# Mutations in a helical minibinder against a Bacteroidota PIN domain protein

A methionine set in a loop, with helices close by, marks the binding site on the target, a predicted nucleic acid-binding protein from Bacteroidota that contains a PIN domain. The binder has 81 residues and approaches this site with two helices.

Target sequence: MTLFIDSDILLDAVLMRDPYHDFALRTLSLVDREDHSLCISAHSLLNVYYFTRKIAGKPAATKSVNLLESRLLVLPTTAEAIRTAITTAFTDVEDAVQYTIALANHCDIIITRNLKDYKYSQLPVMTAEQYLKTH

Starting binder sequence: SKEEEQEEKDLKELKRDMKEINKVKKEYDEVLEEYEKSGGGGDEELEEKLQELKEEIYDEFADYLKKLFEFIKKKRENEKQ

Folding the sequences together gives this model.
């Protein structure tokens, strides 16, 4: 099973954001299972850097990015993915780019905080809680 | 089970650690605002306090990250014996 983890789920886990952090962190822990692959977009690492830098400075942000990159499968954010994303019906361009990357790299499911954000997705979309309770 | 109990304990510790980090960050922001209202340069007590809080935040965040990523990787080591 190949899960695409959106930026909000990643931030929820790293920053322990209420009320989402518990299921988000448990979802990331699936990375150690043989039957799971967990993917993020490369630009999600920039989101982690930005938010962790604001809290704890550049050395902490660098450490956060290095640790995530060493554990997760990082999918490239290509110019082609961005060009394709801006042609979709998605309202938020970042969500559109994440969806396009997940689709292009054959991810099975998108894990997100809010299903409505991905209402035009052709891929299955689940919250972290929904995935963990059914899998 | 024992694994579920330990996992819950680890999650509670991570939550507590992040709450403490945010508390120190809030204190840092408050001292920074005071420093900026005083005109910034020349208030050595506030400059020293800012540096102390910044170092405390970094140290606490680094320890938090270590625990967080130990939580994430724990199951893989148990399976790989």
């Amino acid at each position: 099973m190949t899960l695409f983890i959106d930026s909000d789920i990643l931030l929820d886990a790293v920053l322990m954001r209420d009320p989402y952090h518990d299921f988000a962190l448990r979802t990331l822990s699936l990375v150690d299972r043989e039957d799971h692959s967990l993917c993020i977009s490369a630009h999600s690492l920039l989101n982690v850097y930005y938010f962790t830098r604001k809290i704890a400075g550049k050395p902490a942000a660098t450490k956060s990015v290095n640790l995530l990159e060493s554990r997760l499968l990082v999918l490239p954010t290509t110019a082609e993915a961005i060009r394709t994303a801006i042609t979709t019906a998605f309202t938020d361009v970042e969500d559109a780019v994440q969806y396009t990357i997940a689709l292009a790299n054959h991810c099975d499911i998108i894990i997100t905080r809010n299903l409505k954000d991905y209402k035009y997705s052709q891929l299955p979309v689940m919250t972290a809680e929904q995935y963990l309770k059914t899998h | 089970s024992k694994e579920e109990e330990q996992e819950e304990k680890d999650l509670k510790e991570l939550k507590r650690d992040m709450k403490e980090i945010n508390k120190v960050k809030k204190e840092y922001d408050e001292v920074l605002e005071e420093y900026e209202k005083s005109g910034g340069g020349g208030d050595e007590e506030l400059e020293e306090k800012l540096q102390e809080l910044k170092e405390e935040i970094y140290d606490e965040f680094a320890d938090y990250l270590k625990k967080l990523f130990e939580f994430i990787k724990k199951k893989r080591e148990n399976e790989k014996q």

All structures and outcomes here come from computation, not from experiment. Each trial mutates the reference, meaning the best binder so far, and is compared with it.

## 1. I57R

Binder Ile57, in the second helix, rests against target Ala56. The predicted effect of I57R is that binding gets weaker. The variant cannot be placed reliably on the target, perhaps because a long, charged side chain suits this small nonpolar contact poorly. The starting design remains the reference.

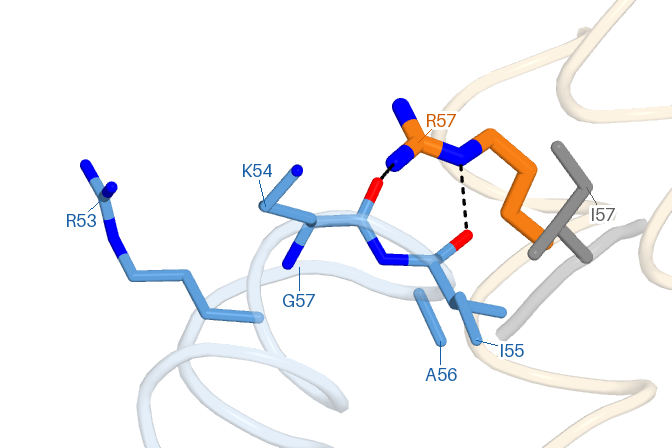
I57R near target Ile55 and Ala56, with the old side chain gray, the new one orange and target residues blue. In every panel, a dashed line is a polar contact in that particular model; a bond that most other predictions lack is treated as absent in the text.

## 2. F61Y

Binder Phe61, in the second helix, lies against target Thr52, Ile55, Ala56 and Ala60. F61Y is predicted to disfavor complex formation and is dropped. No dependable bound structure emerges, but the added hydroxyl plausibly fits badly in this largely nonpolar patch.

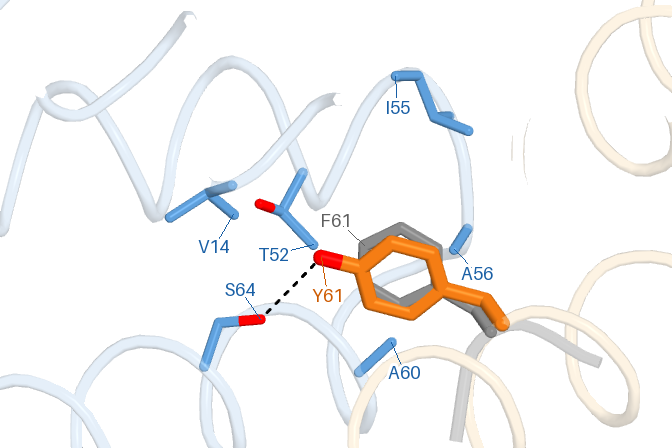
F61Y with target Thr52, Ile55, Ala56 and Ala60.

## 3. K66D

Binder Lys66, in the second helix, has no stable contact with the target. Computed for K66D: much tighter binding. The new aspartate forms a salt bridge with target Lys63. The gain could come from that pairing or from removing a positive charge near the target lysine. This variant becomes the reference.

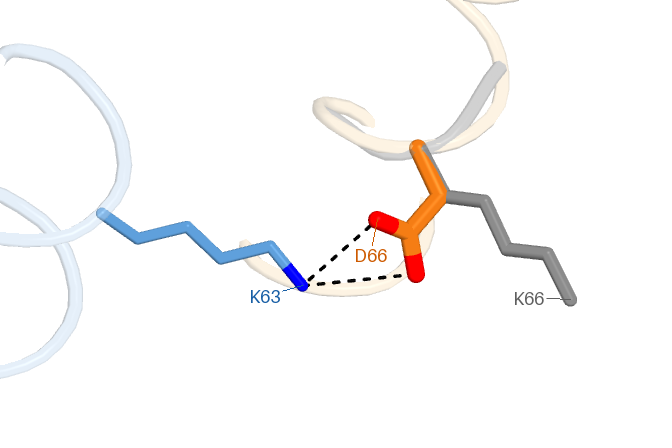
K66D with target Lys63.

## 4. A62H and F69Y

In the second helix, binder Ala62 only grazes target Lys63, while binder Phe69 contacts target Leu67, Leu68 and Arg71. Together, A62H and F69Y are expected to weaken the complex greatly, and neither is kept. The binding geometry is uncertain. Both mutations add polar groups, but this trial cannot apportion the loss between them.

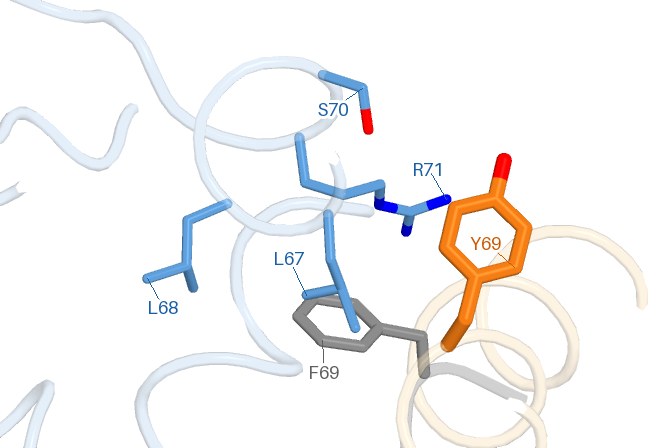
F69Y with target Leu67, Leu68 and Arg71.

## 5. F61M and F69Y

F61M replaces the binder ring that sits on target Thr52, Ile55, Ala56 and Ala60, and F69Y alters the one beside target Leu67, Leu68 and Arg71. The variant's predicted affinity decreases sharply, so the reference stands. Again the binder has no reliable placement. Suspicion falls on F69Y, which this trial shares with the previous one.

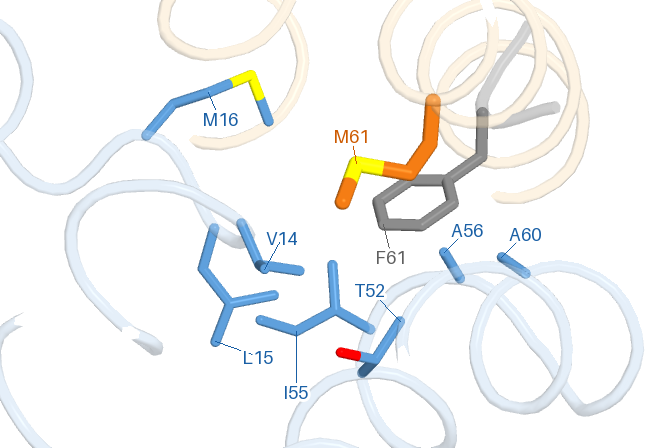
F61M with target Thr52, Ile55, Ala56 and Ala60.

## 6. L68M

Binder Leu68, in the second helix, touches target Leu25. The predicted effect of L68M is much weaker binding, and the mutation is discarded. Methionine keeps that contact and reaches target Val14, while binder Tyr64 gains a hydrogen bond to the backbone of target Ala13. These contacts do not explain the loss; leucine's particular shape may matter.

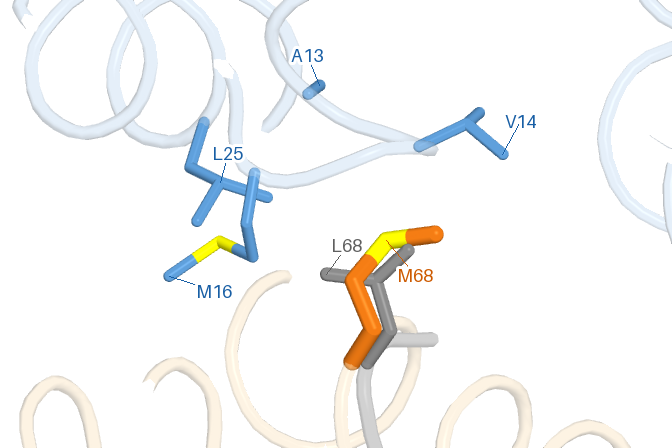
L68M with target Ala13, Val14 and Leu25.

## 7. F61M

Here F61M is made alone, replacing the binder phenylalanine that covers target Thr52, Ile55, Ala56 and Ala60. It is predicted to leave complex formation largely unaffected and is not adopted. Methionine loses Thr52 but holds the others, and binder Ile57 and Ala62 settle against target Ile55 and Lys63, respectively.

A flexible nonpolar side chain thus seems able to stand in for the ring. This also implicates F69Y in trial 5, perhaps because its hydroxyl is unwelcome beside the target's leucines.

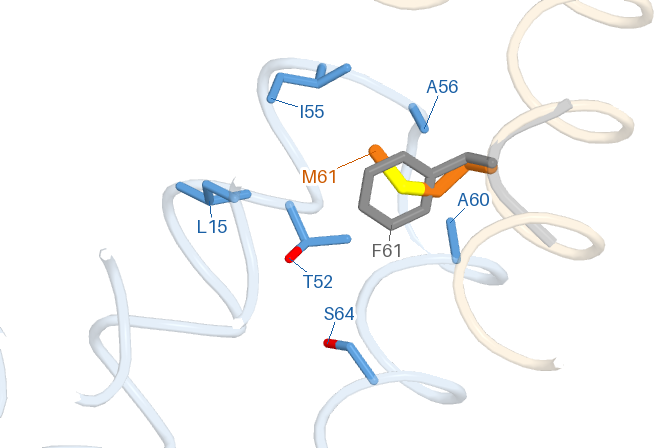
F61M with target Thr52, Ile55, Ala56 and Ala60.

## 8. K15R and A62M

Binder Lys15, in the first helix, touches target His21 and forms a salt bridge with target Asp22. Binder Ala62 makes only marginal contact with target Lys63. Computed for K15R with A62M: tighter binding.

Binder Arg15 retains the lysine's partners and adds target Met16, while binder Met62 lies along target Ala60 and Lys63. Binder Ile57 gains target Ile55 and binder Phe61 gains target Leu15, although binder Tyr58 loses target Ala60. The larger side chains probably cover more surface, but neither can be credited alone. Both enter the reference.

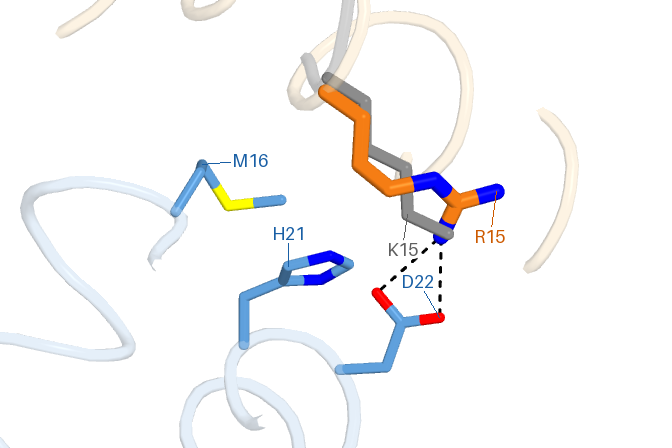
K15R with target Met16, His21 and Asp22.

## 9. Y64F and L65I

In the second helix, binder Tyr64 touches target Val14 and Met16 and hydrogen-bonds to the Val14 backbone. Binder Leu65 contacts target Lys63 and Ser64. Y64F with L65I is expected to leave the complex essentially unchanged, and the pair is not retained.

Phenylalanine keeps only Met16, isoleucine adds target Leu67, and binder Phe61 loses target Leu15 and Ile55. The hydrogen bond may be dispensable, or its loss may be offset by the second mutation.

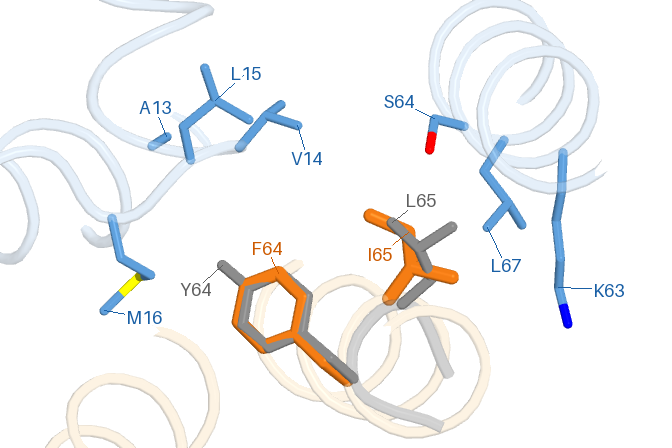
Y64F and L65I with target Val14, Met16, Lys63, Ser64 and Leu67.

## 10. I72L

Binder Ile72, in the second helix, sits against target Leu25 and Leu28. The I72L variant's predicted affinity falls steeply, and isoleucine stays. Leucine keeps Leu28 and makes a backbone hydrogen bond with target Arg71, but loses Leu25. Binder Phe69 also loses target Leu68, while binder Leu65 gains target Ala60. Moving the side chain's branch point apparently unsettles the nonpolar fit here.

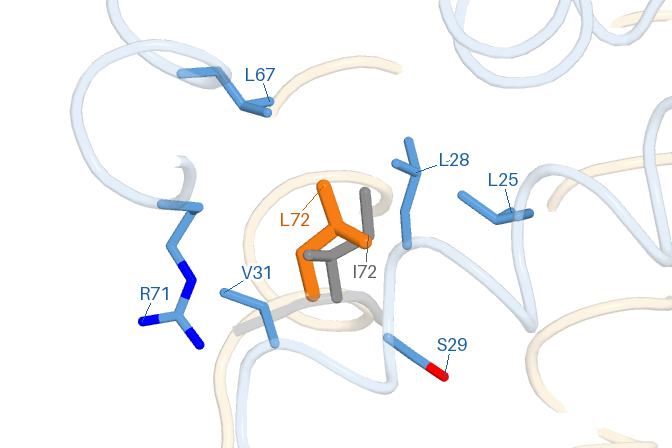
I72L with target Leu25, Leu28 and Arg71.

## 11. L68I

In the current reference, binder Leu68 contacts both Val14 and Leu25 of the target. The modelled effect of L68I is weaker binding, so the mutation is set aside. Isoleucine touches only Leu25. Since methionine reaches both residues and also fares poorly, the position seems to depend on leucine's shape more than on the Val14 contact.

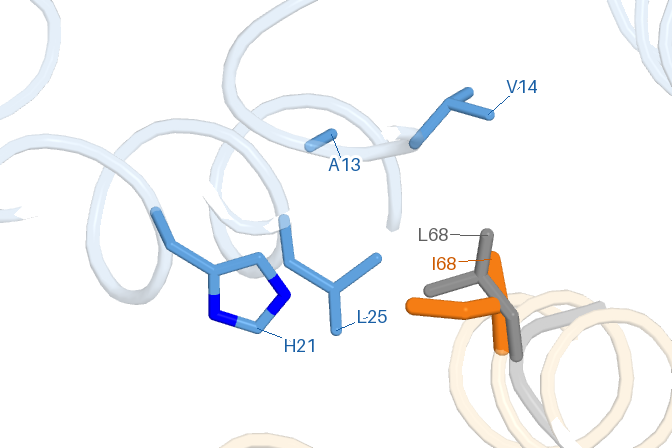
L68I with target Val14 and Leu25.

## 12. L14I and F61D

Binder Leu14, in the first helix, leans on target Met16, and binder Phe61 spans target Leu15, Thr52, Ile55, Ala56 and Ala60. L14I with F61D is predicted to disfavor complex formation strongly, and both are dropped. The bound arrangement is unresolved. Burying a carboxylate in a nonpolar patch is a plausible cause, though L14I may contribute.

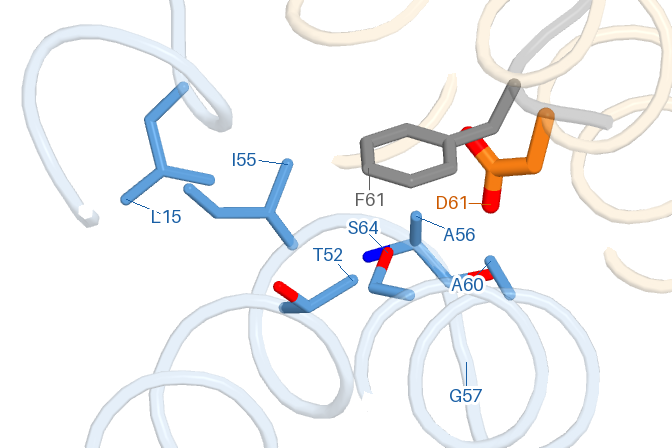
F61D with target Leu15, Thr52, Ile55, Ala56 and Ala60.

## 13. E7I and I21L

In the first helix, binder Glu7 forms a salt bridge with target Arg26, and binder Ile21 just brushes target Ile55. Weaker binding is computed for E7I with I21L, which leaves the reference in place.

Binder Ile7 finds no lasting partner, while binder Leu21 meets target Met16. Binder Leu11, Leu14 and Met18 gain target Arg26, Leu25 and Asp18, respectively. However, binder Arg15 leaves target Met16 and His21, and binder Met18 leaves target Leu15. Either the lost salt bridge or this rearrangement could be responsible.

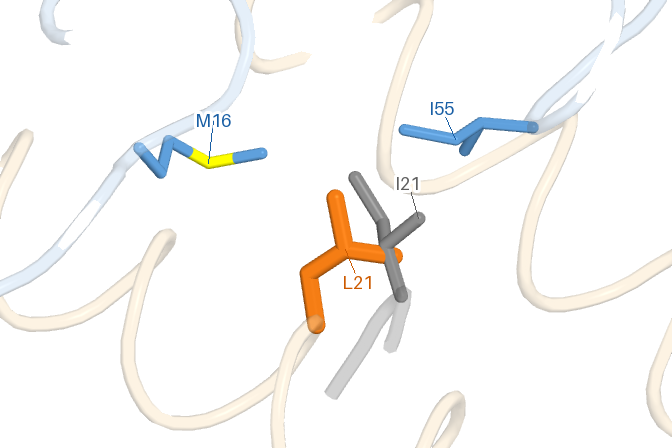
I21L with target Met16 and Ile55.

## 14. N22L and K75L

Binder Asn22, in the first helix, has no consistent target contact, and binder Lys75, in the second, scarcely reaches target Asp32. N22L with K75L is expected to strengthen the complex.

Binder Leu22 now meets target Ile55, and binder Leu75 lies against target Leu25 and Arg26. Binder Leu11 gains target Met16 and His21, and the salt bridge of binder Arg15 moves from target Asp22 to Asp18. The leucines probably extend the nonpolar interface at its edges, although their separate contributions are unknown. Both are carried forward.

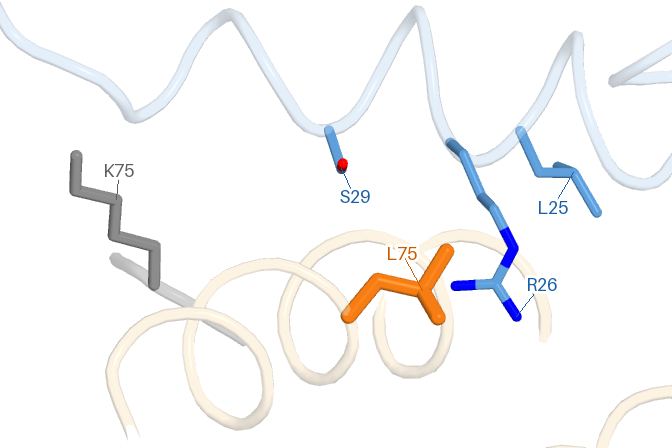
K75L with target Leu25, Arg26 and Ser29, the old binder superimposed on the new pose.

## 15. D66A

Binder Asp66 holds the salt bridge with target Lys63. The D66A variant's predicted affinity is roughly maintained, and the reference keeps aspartate. Alanine makes no persistent contact, while binder Leu65 gains target Leu67. The large gain in trial 3 therefore probably owes more to removing lysine than to forming the salt bridge.

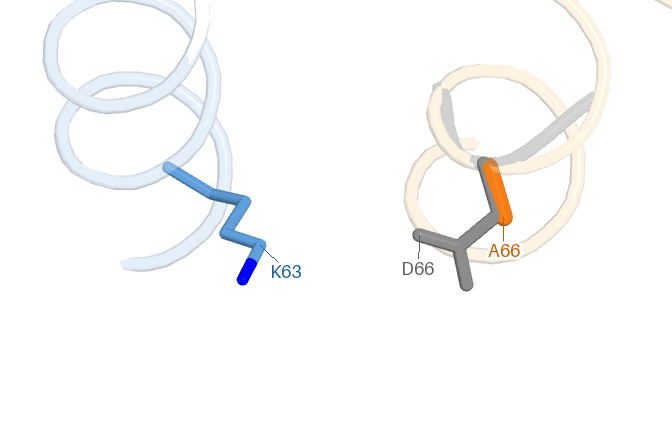
D66A with target Lys63.

## 16. E79S

Binder Glu79, near the end of the second helix, does not engage the target steadily. The expected effect of E79S is that binding gets neither stronger nor weaker, and the mutation is not adopted. Serine is equally detached, consistent with a position outside the interface.

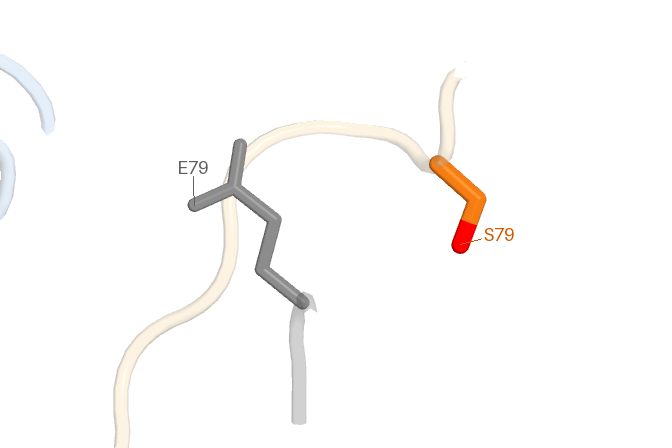
E79S, with the old binder superimposed on the new pose and no target residue close enough to draw.

## The final design and what the target favors

The best design is that of trial 14, carrying K15R, N22L, A62M, K66D and K75L. Its interface is modelled with confidence, and it is predicted to bind much more tightly than the starting design.

Final binder sequence: SKEEEQEEKDLKELRRDMKEILKVKKEYDEVLEEYEKSGGGGDEELEEKLQELKEEIYDEFMDYLDKLFEFIKKLRENEKQ

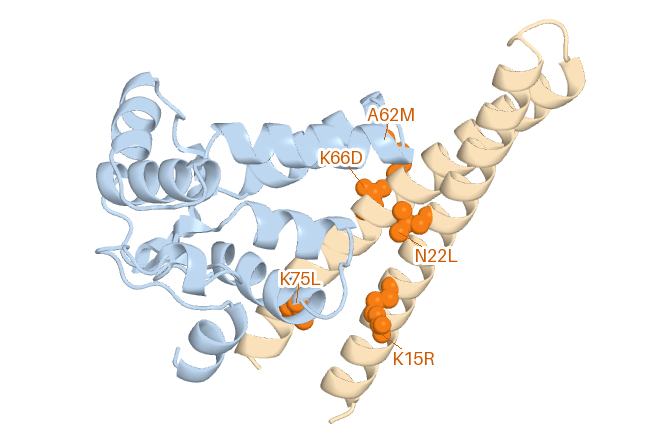
The final complex, with the target pale blue, the binder pale orange and the mutated side chains as orange spheres.

The predictions favor a nonpolar core on the binder's second helix: phenylalanine or methionine at 61 over target Ile55, Ala56 and Ala60, leucine at 68 and isoleucine at 72 against target Leu25, and phenylalanine at 69 beside target Leu67 and Leu68. Around this core, they favor binder Arg15 with Met62 and binder Leu22 with Leu75, each supported only as a pair. Binder Leu11, Leu14, Met18 and Tyr64 surround target Met16, and keeping binder Glu7 opposite target Arg26 is prudent, although none of these is tested alone.

The predictions argue against arginine at binder position 57, polar groups at 61 and probably 69, and even the conservative swaps tried at 68 and 72. Near target Lys63, binder position 66 accepts aspartate or alanine, and lysine is best avoided.